Interviewer: The target is a pyridoxamine 5'-phosphate oxidase family protein from Actinomycetes. Its sequence is:
MCQSAVTPIRSLRRPRRGKKGTGTTISQDMIDIIEKSKLMFVATVNDDGAPNFSPKGSVRVLDDKHLIFADIASPHTIDNLRARPAIEINVVDFLSRRGYRFGGTAEVLDPTDPACTHIATWLRETNGDSVPCHHAVRIEETRAEELLSPAYTFQKSTEPELRHAWMSKYGLVQP
The starting binder, an 80-residue minibinder, is:
SSAADKIRELLKDFPALLALFEEQVPVSSKKAKKWASSGGASKAEQAERLKLAEMEFEVEFLNPMLEYLKEIKEEMKKNS

Predicted structure:
């Protein structure tokens, strides 16, 4: 039996693996669209499988993997998410005609959770002290899909051009 | 003065957008009233539910809409 002289282990520290991911990381453009558009819509699944759809302008980016929103008076949304955590969030800037569809899973958090304190503080700062926050909903995003007007693809429109065109269409500026 | 009244003021010079906005307000109010009265709620419970639903609509829909419109109006000033 030949005992090869085993070099003492010298464990090299491996750098973080390169990249590319296909992971669902919340990008700066996603953050910018959320902040610029202001209004988001949330879909949950009812007991009978039908969709429940509601506006949630309180959606915030919590970190590069999570979104969060407040439960002010949304008992059906909370009941749905406790039973079936599947959730989808849409955001679209109506002038830019672009946005994102986020898919993921939700966790309902009670008021003792720091994330609930975080969104409740945001509500107080932006909407006043009388707004209740009964729960927070933290979403782990597992899927994101860009939503684009065909004008970007087929007419090679730029965002400023499209914003001006839709301001004109909505009567905000003269043609 | 509610967020809806502030939106109406911002849109007073933009009648096409104002008309679209005004179509949405009655639909939301009707839904809130229907929820508030459900499940055999007492009159006191209905009043509290309606207050919460109106507050949620203000926070989750009207105020975001108002802030979006304010930013568009500022954008228009920079372009004029």
């Amino acid at each position: 039996m030949c005992q090869s002289a085993v070099t003492p282990i010298r464990s090299l520290r491996r750098p973080r693996r390169g990249k590319k991911g296909t992971g669902t990381t919340i990008s700066q453009d996603m953050i910018d669209i959320i902040e610029k558009s202001k209004l988001m819509f949330v879909a949950t699944v009812n007991d009978d499988g039908a969709p429940n759809f509601s506006p949630k302008g309180s959606v915030r980016v919590l970190d590069d993997k999570h979104l969060i929103f407040a439960d002010i008076a949304s008992p059906h949304t909370i009941d749905n998410l406790r039973a079936r955590p599947a959730i989808e969030i849409n955001v679209v800037d109506f002038l830019s005609r672009r946005g994102y569809r986020f898919g993921g899973t939700a966790e309902v958090l009670d008021p003792t959770d720091p994330a609930c304190t975080h969104i409740a503080t945001w509500l107080r700062e932006t909407n006043g002290d009388s707004v209740p926050c009964h729960h927070a909903v933290r979403i782990e995003e597992t899927r994101a899909e860009e939503l684009l007007s065909p004008a970007y693809t087929f007419q090679k429109s730029t965002e400023p051009e499209l914003r001006h065109a839709w301001m004109s269409k909505y009567g905000l500026v003269q043609p | 003065s509610s967020a809806a009244d502030k939106i109406r003021e911002l849109l007073k010079d933009f009648p096409a957008l104002l008309a679209l906005f005004e179509e949405q307000v009655p639909v939301s109010s009707k839904k809130a009233k229907k929820w508030a009265s459900s499940g055999g709620a007492s009159k006191a419970e209905q009043a509290e539910r309606l207050k919460l639903a109106e507050m949620e609509f203000e926070v989750e829909f009207l105020n975001p809409m108002l802030e979006y419109l304010k930013e568009i109006k500022e954008e228009m000033k920079k372009n004029s």
Every structure and binding outcome discussed here is computed; none has been measured. Take Y68→L + E75→A first. Is the interaction with the target likely to be reinforced by this pair?

Designer: Both residues sit on the binder's long third helix. Y68 lies against the target's S37, K38 and D93, with hydrogen bonds to D93 and the backbone of L95. E75 forms a salt bridge with the target's R163 and touches M167. The prediction is no, likely undermined, so the parent sequence stays. L68 keeps only greasy contact with K38 and F94, and A75 reaches nothing lasting. The loss of polar and charged partners probably hurts, but the pair can't say which replacement matters more.

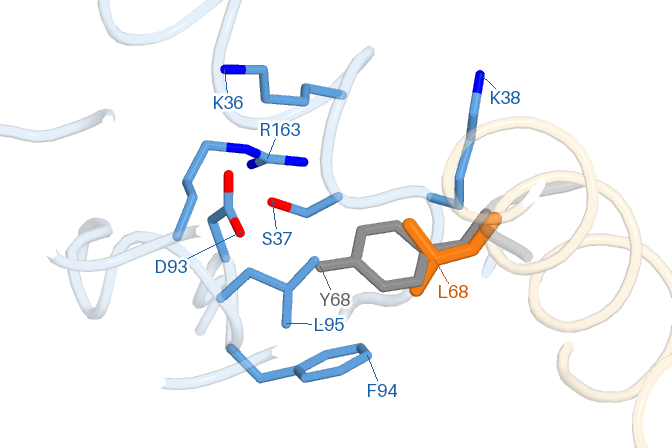
Y68→L beside the target's K36, S37, K38, D93, F94, L95 and R163, with the old side chain gray, the new one orange and the target blue. Each close-up shows one of several predicted models, with close polar atoms joined by dashes; only those that persist from model to model count as bonds in the text.

Interviewer: Should F14→L go into the affinity-maturation round?

Designer: F14 is in the loop before helix 2, resting on the target's G171 and L172. Optional; predicted binding seems unaffected, and the parent sequence is kept. L14 still meets L172 but loses G171, and the binder's L17 lets go of the target's Y170. Apparently the aromatic ring isn't essential here.

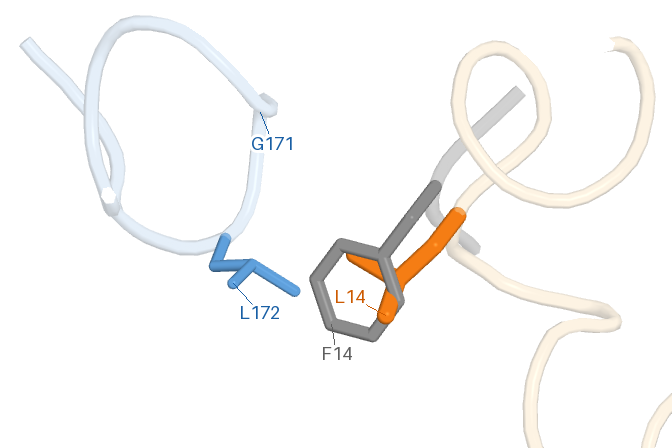
F14→L beside the target's G171 and L172.

Interviewer: Back to position 68. Relative to the running best, would Y68→Q alone be expected to raise or lower binding to the target?

Designer: The tyrosine's contacts are as before: S37, K38, D93 and the backbone of L95. Neither; the model leaves binding about unchanged, and the tyrosine stays. Q68 touches the target's S37 and F94 and hydrogen-bonds to the backbone of S37, while the binder's I72 gains contact with F94. A polar side chain may make up for the lost ring by finding a new partner.

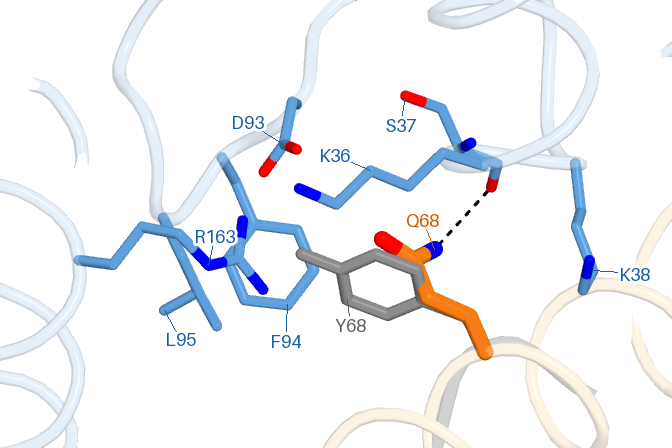
Y68→Q beside the target's K36, S37, K38, D93, F94, L95 and R163.

Interviewer: One turn earlier on that helix, how does E67→D look for binding?

Designer: E67 lies against the target's K38. Unremarkable, with predicted binding unchanged, so E67 remains. D67 still lies against K38. The replacement is one carbon shorter but keeps the negative charge, which probably explains the tie.

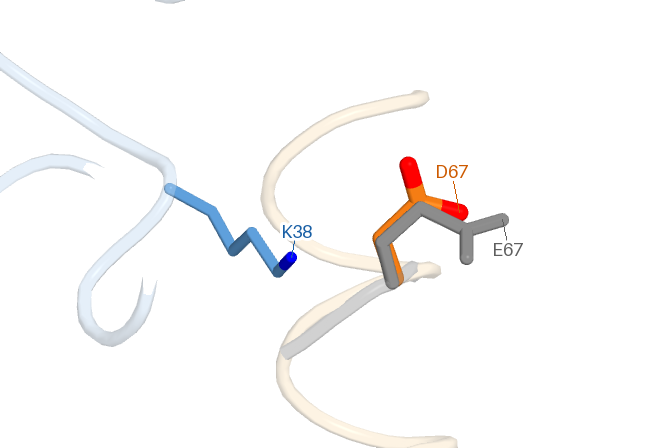
E67→D beside the target's K38.

Interviewer: Now F14→A. Is the interaction with the target likely to be reinforced by cutting that side chain right back?

Designer: In the parent sequence, F14 still rests on the target's G171 and L172. Yes, likely reinforced, according to the prediction, and A14 is carried forward. It touches only G171, so the improvement comes with fewer listed contacts, not more. A small side chain may simply fit better beside a glycine, but the contacts alone don't prove it.

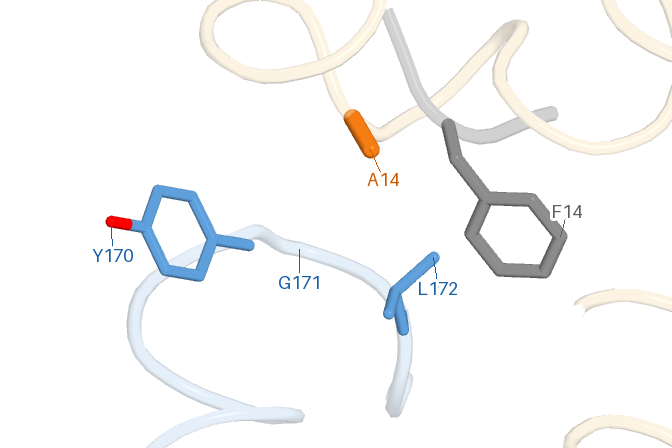
F14→A beside the target's Y170, G171 and L172.

Interviewer: With A14 in place, should E67→D go into the affinity-maturation round?

Designer: E67 has the same neighbor as before, the target's K38. Optional; computed binding again seems unaffected, and the glutamate stays. D67 keeps the K38 contact. Either acid seems to serve opposite this lysine.

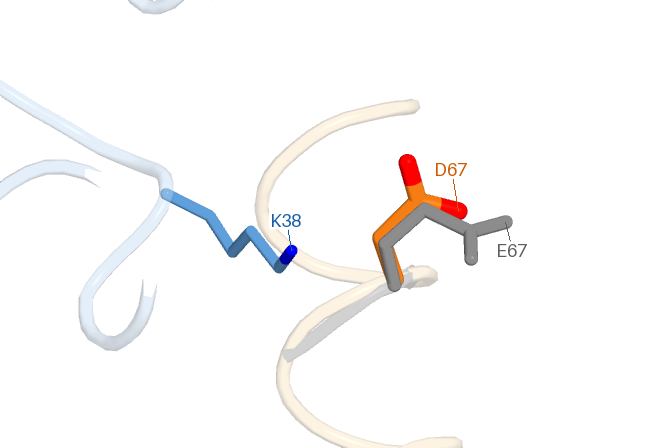
E67→D, on the parent sequence carrying A14, beside the target's K38.

Interviewer: Relative to the running best, would A16→V be expected to raise or lower binding to the target?

Designer: A16, on helix 2, has no lasting contact with the target. Neither; the prediction is essentially level, and A16 stays. V16 makes no lasting contact either, so the slightly larger greasy side chain probably has nothing to work with.

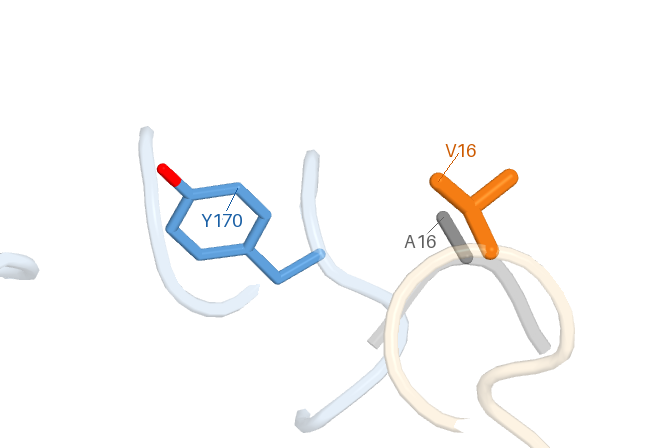
A16→V, with the target's Y170 nearby.

Interviewer: How does L52→A + E56→D look for binding?

Designer: Both are near the start of helix 3. L52 rests on the target's P132 and H134. E56 has a salt bridge with the target's K56, contacts with I72 and A73, and hydrogen bonds to S74 and the backbone of A73, though the target's D71, also negative, is close by. Unremarkable, with predicted binding unchanged; neither replacement is kept. A52 only grazes the target's I72 and A73. D56 loses the salt bridge but keeps its other contacts. Why so much lost contact costs so little isn't clear from the model.

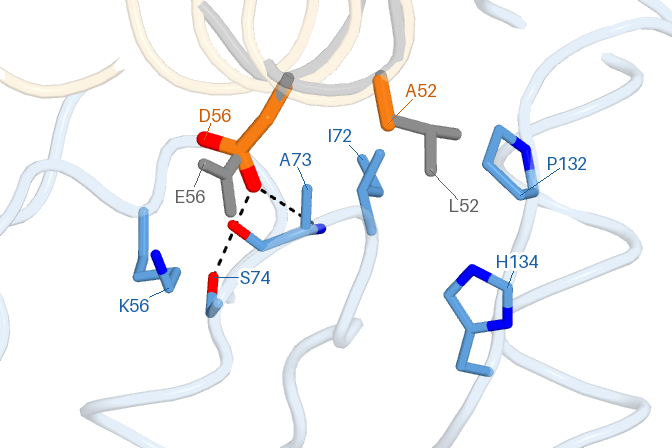
L52→A + E56→D beside the target's K56, I72, A73, S74, P132 and H134.

Interviewer: Next, E60→Q + I72→V. Is the interaction with the target likely to be reinforced by these two?

Designer: Both are on helix 3. E60 touches the target's K56, S58 and I72, and hydrogen-bonds to S58 and to the backbone of G57 and S58. The binder's I72 rests on the target's L95. Yes, likely reinforced in the prediction, and both go into the parent sequence. Q60 keeps those hydrogen bonds and adds one to the backbone of the target's A70; V72 still meets L95, and the binder's L17 now reaches F94. Glutamine can hydrogen-bond without a charge, which may suit this polar stretch, but the gain belongs to the pair.

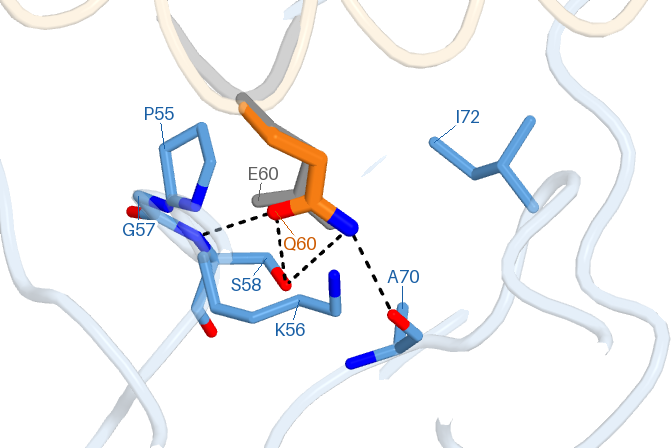
E60→Q beside the target's P55, K56, G57, S58, A70 and I72.

Interviewer: Should D13→N go into the affinity-maturation round?

Designer: D13, in the loop next to A14, just grazes the target's G171. Optional; modelled binding seems unaffected, and D13 stays. N13 grazes G171 and Q174. Removing a charge at so slight a contact probably changes little.

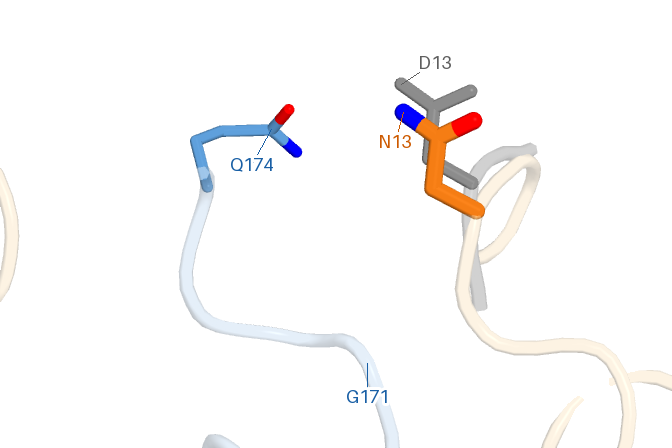
D13→N beside the target's G171 and Q174.

Interviewer: Relative to the running best, would P64→L be expected to raise or lower binding to the target?

Designer: P64 sits mid-helix on the binder, against the target's K38, L39 and G57. Lower it, most likely, and by a large margin; P64 stays. With L64 the model no longer settles on a trustworthy placement, so there are no new contacts to interpret. Leucine is bulkier and more flexible than proline, which may not suit this close-fitting spot.

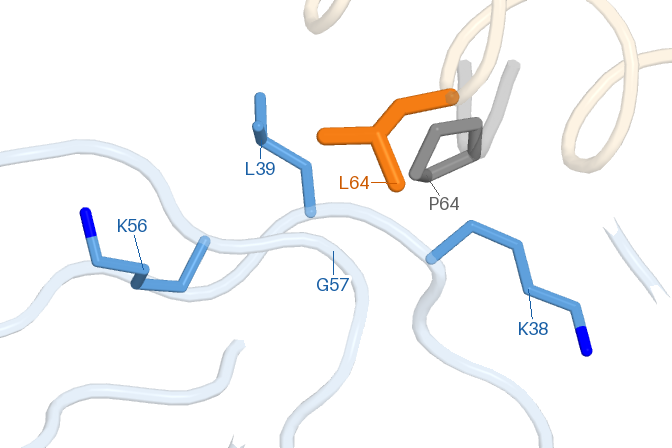
P64→L beside the target's K38, L39, K56 and G57.

Interviewer: How does A14→D + Y68→R look for binding?

Designer: A14 touches the target's G171. In this parent sequence Y68 lies against the target's K36, S37, K38, D93, F94 and L95, with a hydrogen bond to D93. Poor; predicted binding deteriorates sharply, and neither is kept. D14 has no lasting contact, and the binder's L17 loses F94, Y170 and L172. R68 gains a salt bridge with D93 but sits near the target's R163, also positive. Charge may be unwelcome at either position, though the pair can't divide the blame.

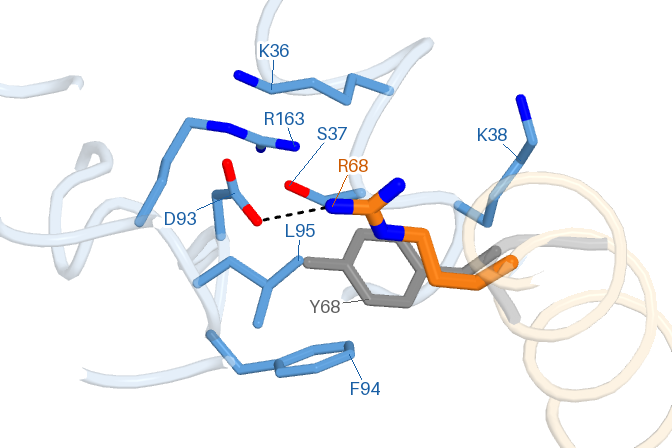
Y68→R beside the target's K36, S37, K38, D93, F94, L95 and R163.

Interviewer: Is the interaction with the target likely to be reinforced by E54→R + E56→D?

Designer: E54 has no lasting target contact. E56 has its salt bridge with the target's K56, its contacts with I72 and A73, and its hydrogen bonds to S74 and the backbone of A73. No, likely left as is, so the parent sequence stands. R54 also stays clear of the target, and D56 keeps only I72 and A73. The contacts don't explain why losing those polar links shows no cost.

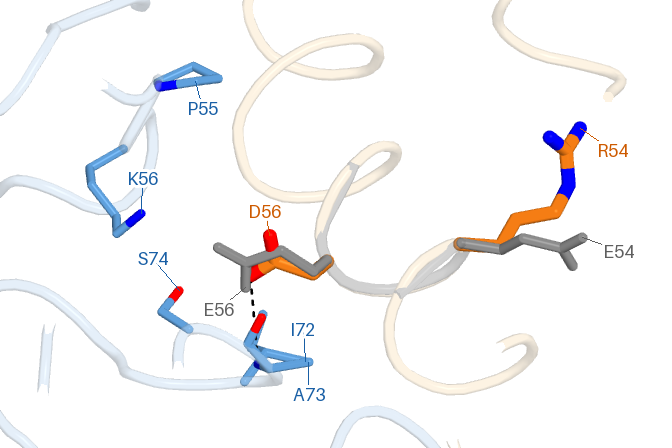
E54→R + E56→D beside the target's P55, K56, I72, A73 and S74.

Interviewer: Should E23→A + E71→D go into the affinity-maturation round?

Designer: E23, on helix 2, has no lasting target contact; E71, on helix 3, has a salt bridge with the target's K38. Optional; computed binding seems unaffected, and both glutamates stay. A23 is equally idle, and D71 keeps the salt bridge, so the needed charge is probably still there.

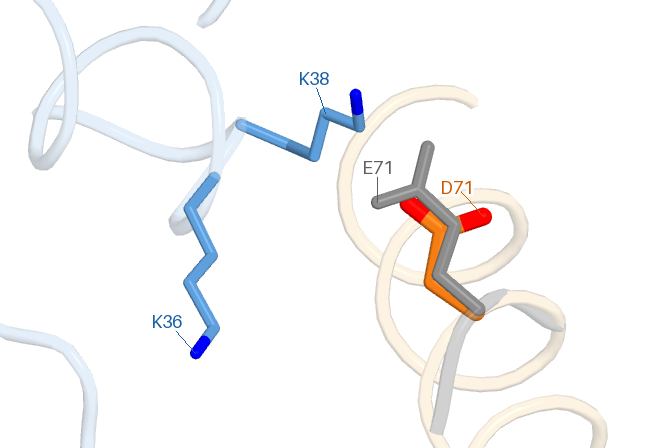
E71→D beside the target's K36 and K38.

Interviewer: Relative to the running best, would D13→N + M65→L be expected to raise or lower binding to the target?

Designer: D13 grazes the target's G171, and M65, on helix 3, grazes L39. Neither; predicted binding stays level, and both originals remain. N13 still grazes G171, while L65 has no lasting contact. Both positions seem to sit at the edge of the interface.

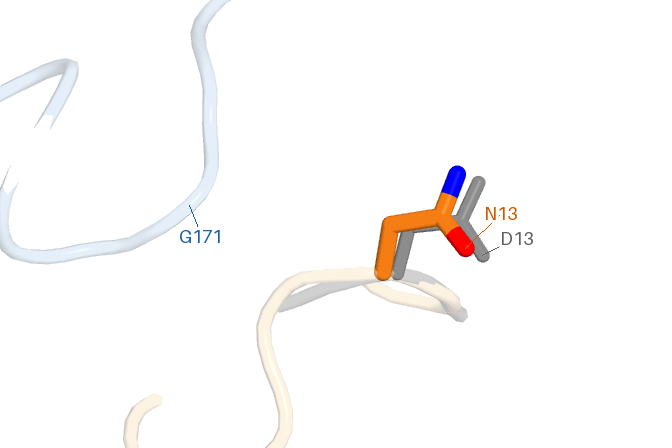
D13→N beside the target's G171.

Interviewer: How does E56→D look for binding on its own?

Designer: E56 has the same salt bridge to the target's K56, hydrogen bonds at A73 and S74, and contacts with I72 and A73. Unremarkable, with modelled binding unchanged, so E56 stays. D56 keeps only the I72 and A73 contacts. Its shorter side chain may not reach the polar partners, yet the prediction shows no price for that.

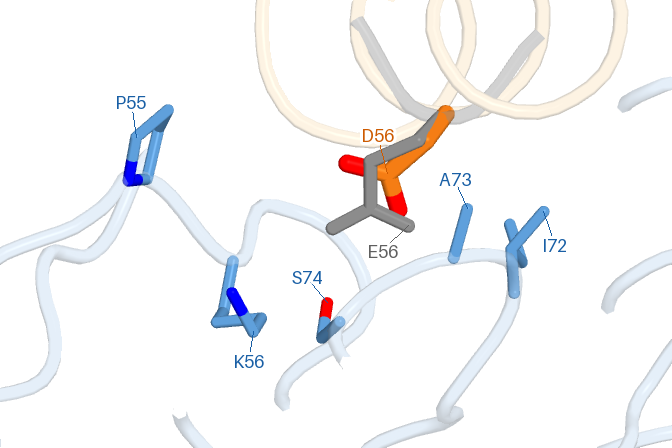
E56→D beside the target's P55, K56, I72, A73 and S74.

Interviewer: And D13→L: is the interaction with the target likely to be reinforced?

Designer: D13 only grazes the target's G171. No, likely undermined, says the prediction, and D13 stays. L13 just grazes L172. Around it the binder's A16 and L20 gain Y170 and F21 gains F41, but A14 loses G171, L17 loses L172 and E75 loses M167. A greasy side chain here may disturb how the neighboring residues settle.

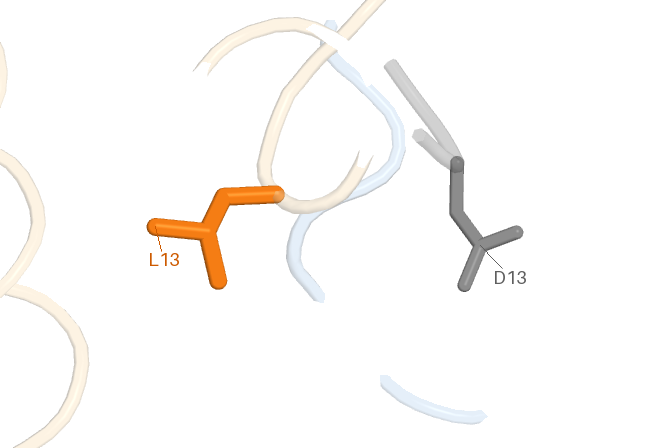
D13→L, with the old binder laid onto the new pose and no target residue close enough to be drawn.

Interviewer: Which sequence comes out best?

Designer: The parent sequence carrying F14→A, E60→Q and I72→V, predicted to bind better than the start:
SSAADKIRELLKDAPALLALFEEQVPVSSKKAKKWASSGGASKAEQAERLKLAEMEFEVQFLNPMLEYLKEVKEEMKKNS

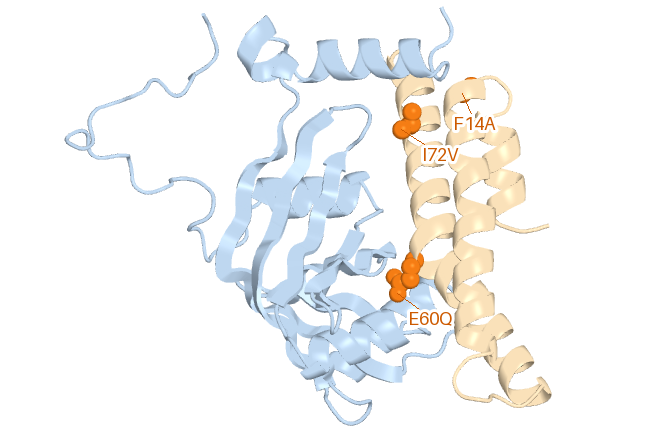
The whole final complex, target pale blue and binder pale orange, with the side chains that differ from the start as orange spheres.

Interviewer: So what does this target want from a binder?

Designer: The predictions favor one long helix, residues 52 to 76, carrying most of the interface, with the loop and helix 2 closing the side near the target's Y170 to L172.

At 14, they favor a small, neutral side chain: alanine beats phenylalanine, leucine only ties with it, and aspartate appears in a much poorer pair. At 13, a polar residue is fine and leucine is best avoided. P64 should stay.

At 60, glutamine is favored, though it was only tried with valine at 72. At 68, tyrosine or glutamine serves; leucine and arginine appear only in losing pairs, so their own share is uncertain. Opposite the target's K38, keep an acid at 67 and 71; aspartate seems as good as glutamate, though at 71 it was tried only alongside E23→A. E75, facing R163, is worth keeping as a precaution, since its removal was tested only with Y68→L.

Position 56 accepts aspartate despite the lost contacts, a reminder that counting contacts doesn't predict every outcome. L17, V59, F61 and N63 also touch the target, but no replacement tests them, so their importance remains a guess.